The surface covered by the nanobody was a largely helical face of a LuxR-family transcriptional regulator from Phascolarctobacterium succinatutens, where hydrophobic side chains lay among amides and charged groups.

Target sequence: MEKAIEKKLESVDPDSYQMFIDNLATLTPKEEDIFNLYVQGCSTKDIISQLGITENTLKYHNKNIYSKLGVKTRKELLQYIELMRNAEH

Starting nanobody: QVQLVESGGGLVRTGGSLRLSCAASGSISRINFFKWYRQAPGLQREWIATILRYSPPIYASSVEGRFTGSRENEETVYLYLNNLEPEDTAVYYCEVFIARERGFYWGQGTQVTVSS

All structures and binding outcomes were computational predictions, and none was measured. Numbering is sequential along each chain and follows no antibody scheme. Each mutant was made from the best design so far, termed the parent.

Benchmarked against the starting design, L52F+I58M+A99L+G103A ranked higher for predicted binding and became the parent. In CDR2, Leu52 had rested against target Asp33 and Leu37, whereas Phe52 met Leu37 and Gln40; Met58 kept target Gln50 and added Cys42. In CDR3, Ala99 had only grazed the surface, but Leu99 reached target Leu24, Glu32 and Phe35, and Ala103 found target Glu88. The pose shifted, bringing a salt bridge from binder Glu95 to target Arg85 and hydrogen bonds from binder Pro56 and Arg102, while binder Asn32 lost its backbone bond to target Asn36. Greater hydrophobic burial plausibly helped, although no mutation could be credited alone.

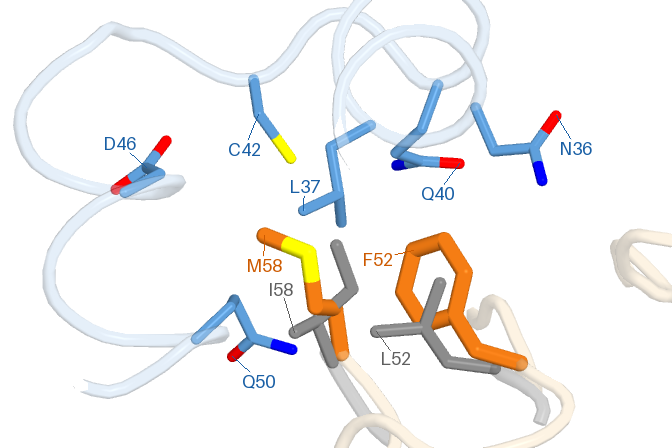
L52F+I58M near target Leu37, Gln40, Cys42 and Gln50, with the old binder laid onto the new pose (old side chains gray, new orange, target residues blue). Here and below, any dashes link polar atoms that lie close in one sampled model; only those that persist from model to model count as bonds in the text.

For R30K+F33L+S55K+F104V, the result was a large loss of predicted binding relative to the parent. Binder Arg30 had formed a salt bridge with target Glu32, Phe33 had touched target Val39, and Phe104 had covered target Val39, Met84 and Arg85, while Ser55 was peripheral. The mutant could not be placed reliably, leaving the cause unresolved.

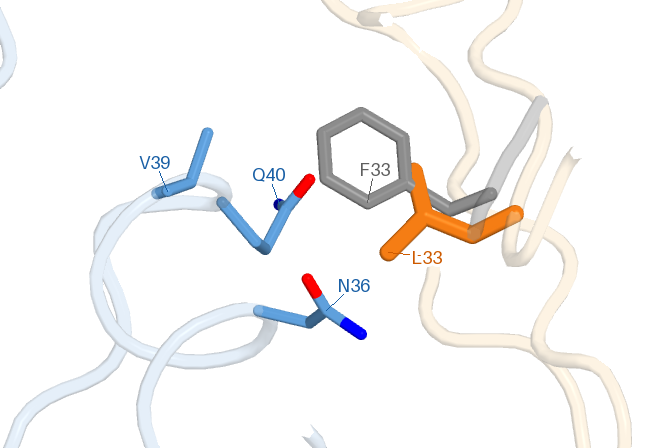
F33L, overlaid on the parent's pose, beside target Asn36, Val39 and Gln40.

The effect of F33A was to reduce predicted binding. This CDR1 position exchanged target Val39 for Gln40, and despite new CDR2 contacts, binder Arg30, Asn32 and Thr50 lost their polar links to target Glu32, Asn36 and Gln40, respectively. A larger side chain may have helped hold those partners in register.

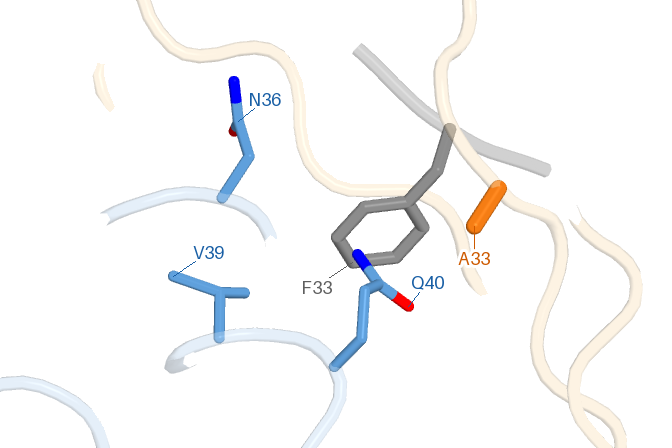
F33A beside target Asn36, Val39 and Gln40.

Set against the parent, F97Y was predicted to bind far more weakly. Phe97 of CDR3 had nestled among target Phe35, Val39 and Met84. No dependable pose emerged for the mutant, but the added hydroxyl was probably costly to bury in so nonpolar a patch.

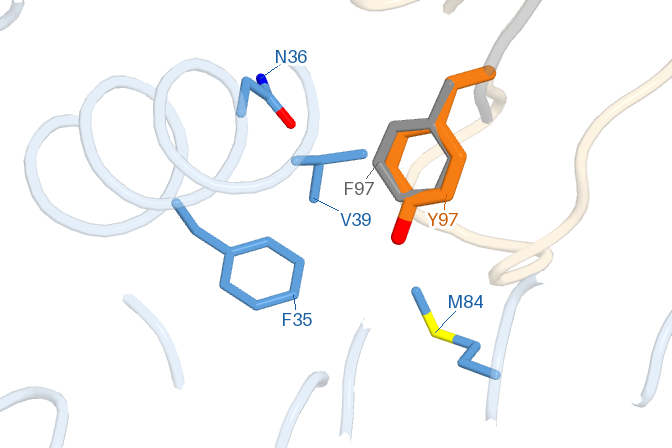
F97Y, overlaid on the parent's pose, with target Phe35, Val39 and Met84.

The modelled complex with F33Y+F52L was much less tight than the parent's, and its geometry was uncertain. The mutations added a hydroxyl to the ring that had touched target Val39 and removed the ring that had met target Leu37 and Gln40. Either could have disturbed packing.

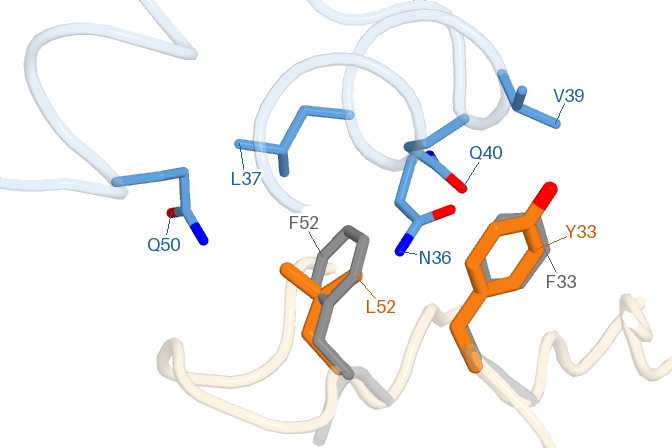
F33Y+F52L, overlaid on the parent's pose, near target Leu37, Val39 and Gln40.

In predicted binding, T50V+A103P greatly underperformed the parent and yielded no trustworthy pose. Valine resembles threonine in shape but lacks the hydroxyl with which binder Thr50 had bonded to target Gln40. Proline may also have constrained CDR3 where Ala103 had touched target Glu88.

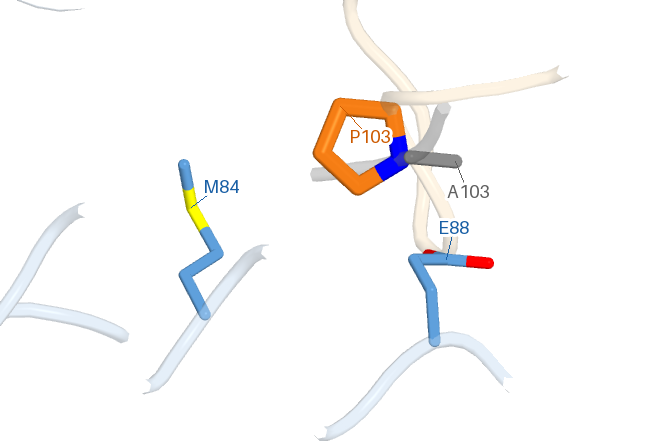
A103P, overlaid on the parent's pose, near target Met84 and Glu88.

Compared with the parent, L99R ranked far lower for predicted binding. Binder Leu99 had lain against target Leu24, Glu32 and Phe35. Although arginine might in principle pair with that glutamate, no reliable arrangement was found, suggesting that a long, charged side chain suited this partly hydrophobic site poorly.

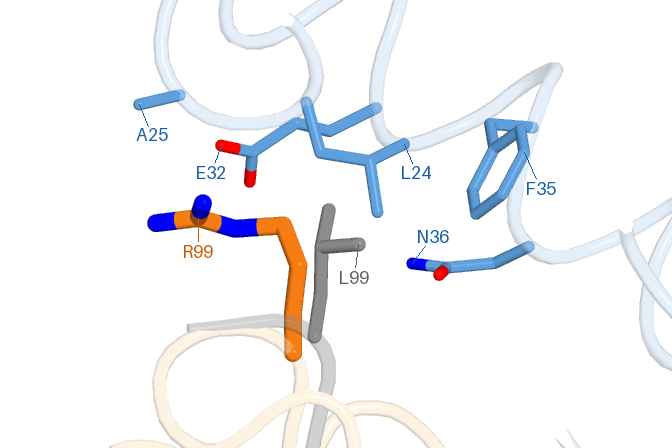
L99R, overlaid on the parent's pose, with target Leu24, Glu32 and Phe35.

When R30T+F52S+E95Y+R102Y was examined, the result was a steep loss of computed binding, with no settled pose. The mutations removed the charges that had paired with target Glu32 and Arg85, along with the ring against target Leu37. They also replaced binder Arg102, which had bonded to the backbone of target Ile21 and leaned on Leu24 and Met84. These costs could not be separated.

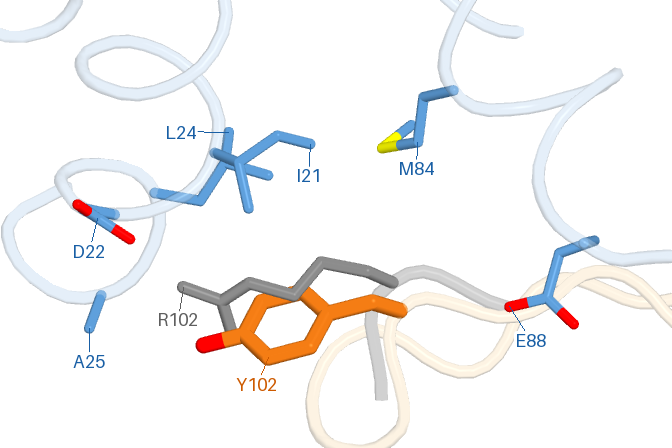
R102Y, overlaid on the parent's pose, near target Ile21, Leu24 and Met84.

What R30N+F52Y+P56T+F104H did was to reduce predicted binding sharply. Asparagine could not preserve the salt bridge to target Glu32, and more polar rings replaced the phenylalanines that had contacted target Leu37 and Val39. Binder Pro56 had bonded to target Gln50 through its backbone, which threonine might also do, but the model was too uncertain to tell.

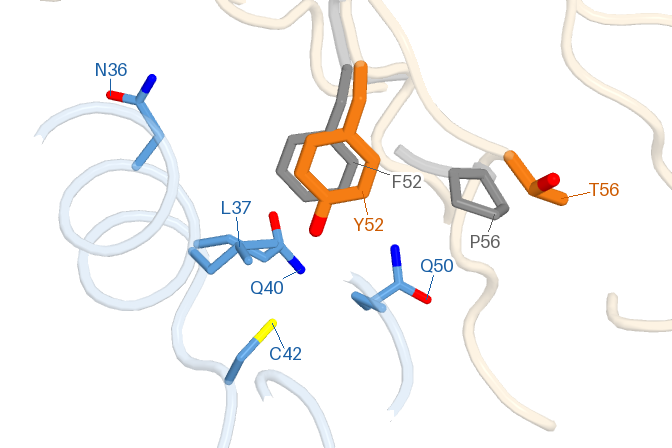
F52Y+P56T, overlaid on the parent's pose, near target Leu37, Gln40 and Gln50.

Relative to the parent, R30Y was expected to bind far more weakly, and it could not be positioned with confidence. This mutant isolated binder Arg30, implying that its flexible, positively charged side chain offered target Glu32 something a neutral ring could not replace.

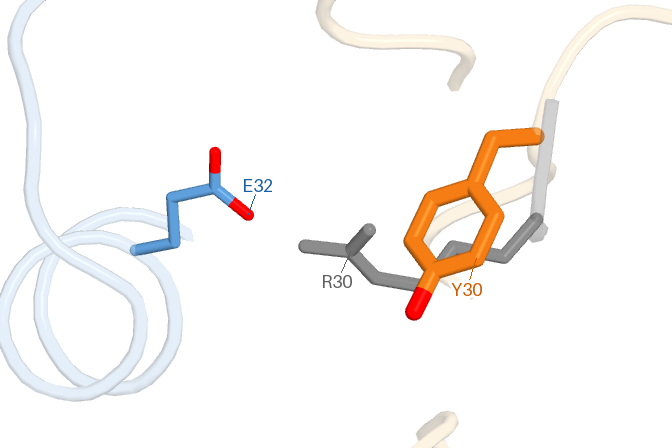
R30Y beside target Glu32.

The complex with T50S+F104Y was predicted to be much looser than the parent's, and its pose was unresolved. Serine retained a hydroxyl but lacked the methyl group that may have oriented binder Thr50 against target Gln40. Tyrosine added polarity where binder Phe104 had covered target Val39, Met84 and Arg85. Even these conservative changes were poorly tolerated together.

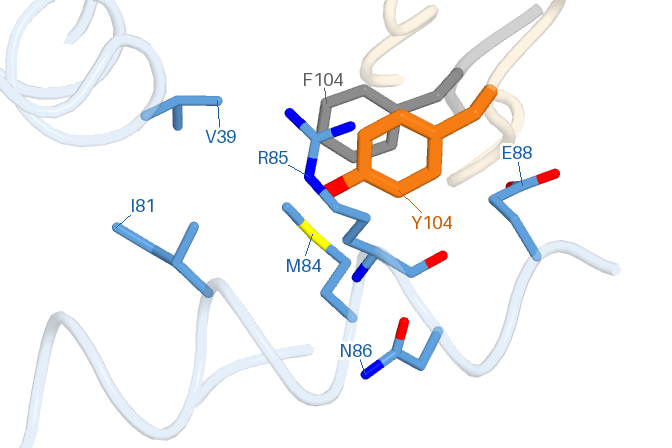
F104Y, overlaid on the parent's pose, with target Val39, Met84 and Arg85.

The computed binding of F52S+R102F fell short of the parent's. The nanobody adopted a different pose, in which Ser52 made no lasting contact. Binder Phe102 lay against target Val39, Ile81, Met84 and Arg85, in place of the arginine's bond to target Ile21. The new aromatic packing apparently failed to repay what was lost.

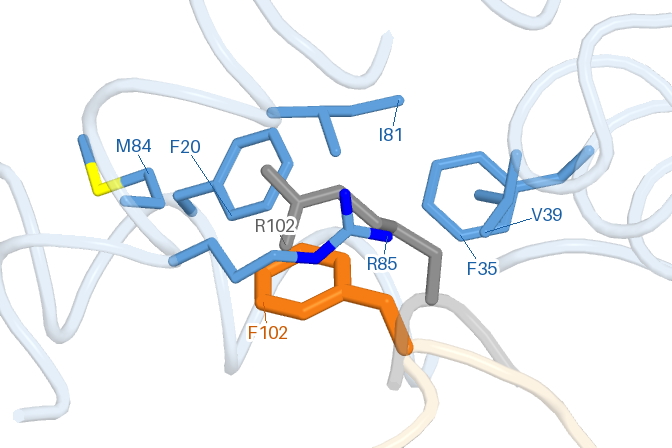
R102F near target Val39, Ile81, Met84 and Arg85, with the old binder laid onto the new pose.

Benchmarked against the parent, Y54H ranked far higher for predicted binding and was carried forward. Tyr54 of CDR2 had contacted the target in the starting design but had no stable partner in the parent. His54 both rested against target Asp33 and hydrogen-bonded to it, probably because the compact imidazole placed a donor at a suitable distance from the carboxylate. Binder Lys35 also gained a hydrogen bond to target Gln40, and Phe104 reached target Glu88.

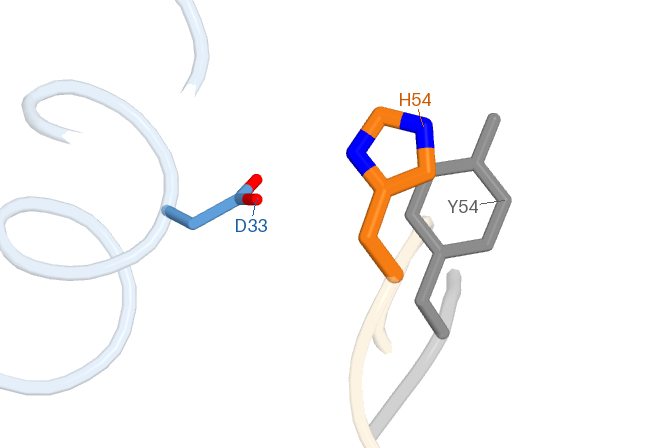
Y54H beside target Asp33.

For P56K, the predicted result was approximate parity with the parent, which was retained. Lysine, like proline, lay against target Gln50 and made a backbone hydrogen bond to it, which may explain the indifference to side chain. Binder Ser55 gained a bond to the same glutamine, while Phe104 lost contact with target Glu88.

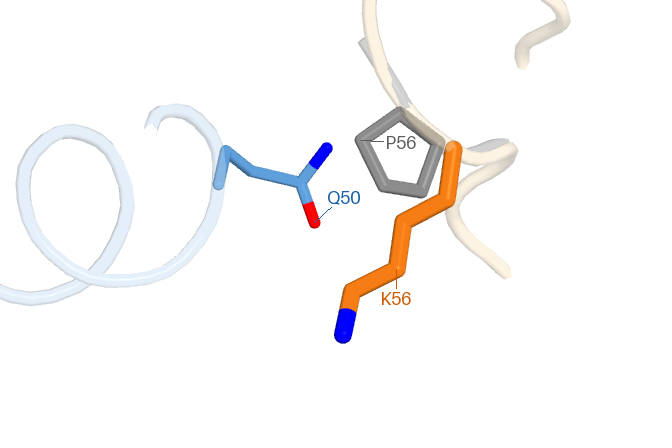
P56K beside target Gln50.

The effect of N32D+F33L was to boost predicted binding, and this mutant became the parent. Binder Asp32 kept the asparagine's hydrogen bond and packing with target Asn36, while Leu33 retained target Val39 and added Asn36. Packing of binder Lys35 and Phe104 against target Gln40 and Glu88, respectively, was lost. Leucine may have fitted the helical surface better, but its contribution was not separated from that of the new charge. Its earlier appearance in an unfavorable combination showed how little such a result says about one mutation.

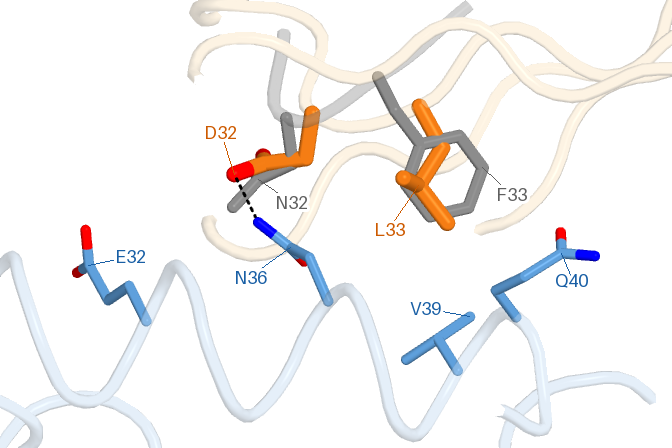
N32D+F33L near target Glu32, Asn36, Val39 and Gln40.

Against this parent, T50K was predicted to bind far more weakly. Binder Lys50 still touched target Gln40 but now bonded to its backbone. Binder Trp47 and Phe52 lost that glutamine, and His54 lost its bond to target Asp33. The long side chain seemed to displace its neighbors, and new contacts from binder Leu33 and Phe52 did not compensate.

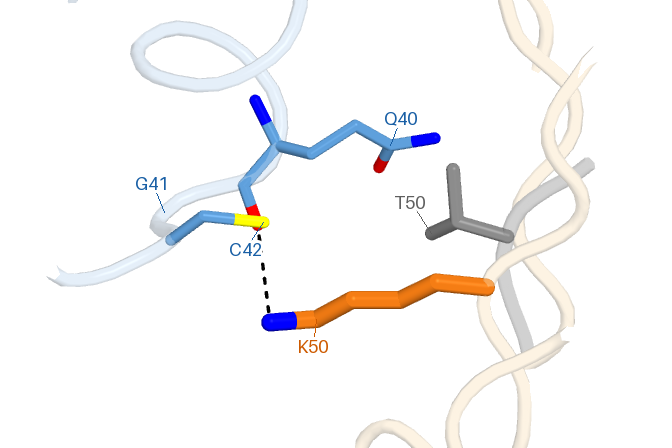
T50K near target Gln40, Gly41 and Cys42.

The modelled complex with R30D+F97G was far less tight than the parent's and had no dependable geometry. Aspartate reversed the charge that had faced target Glu32, while glycine removed the ring that had contacted target Phe35, Val39 and Met84. Both were plausible liabilities, given the single mutants at these positions.

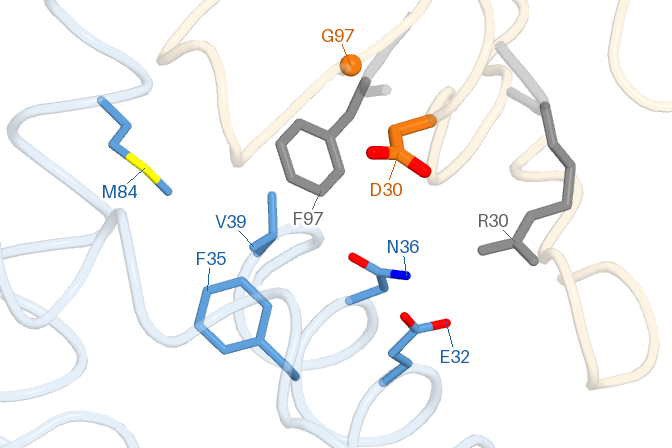
R30D+F97G, overlaid on the parent's pose, with target Glu32, Phe35, Val39 and Met84.

The best design overall carried N32D+F33L+L52F+Y54H+I58M+A99L+G103A. It ranked far above the starting nanobody in predicted binding, and its interface was modelled with confidence.

Final sequence: QVQLVESGGGLVRTGGSLRLSCAASGSISRIDLFKWYRQAPGLQREWIATIFRHSPPMYASSVEGRFTGSRENEETVYLYLNNLEPEDTAVYYCEVFILRERAFYWGQGTQVTVSS

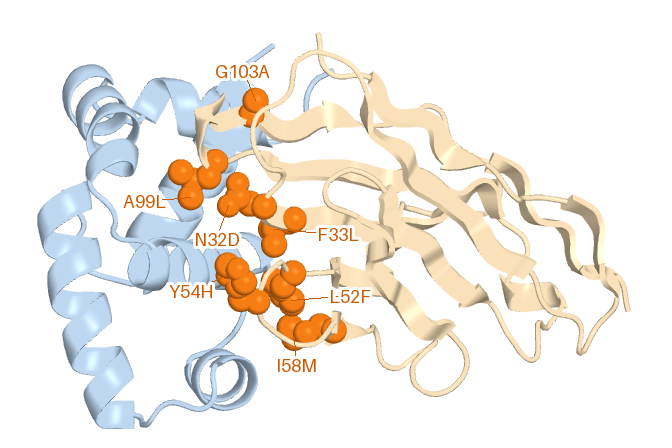
The whole final complex, with the target pale blue, the binder pale orange and side chains differing from the start as orange spheres.

Taken together, the predictions favored a hydrophobic center surrounded by well-matched polar groups. On the binder, Phe97, Leu99, Phe104 and Leu33 covered the target patch formed by Leu24, Phe35, Val39 and Met84, while Phe52 and Met58 extended the packing toward target Leu37 and Cys42. Around them, the preferred binder residues were arginine at 30 for target Glu32, a compact threonine at 50 for target Gln40, and histidine at 54 for target Asp33. Binder Asp32, Glu95 and Arg102 supplied further polar links, although none was tested alone, and position 56 accepted either proline or lysine. The predictions argued against a hydroxyl on the ring at binder position 97, arginine at 99, alanine at 33, a long side chain at 50, and giving up Arg30.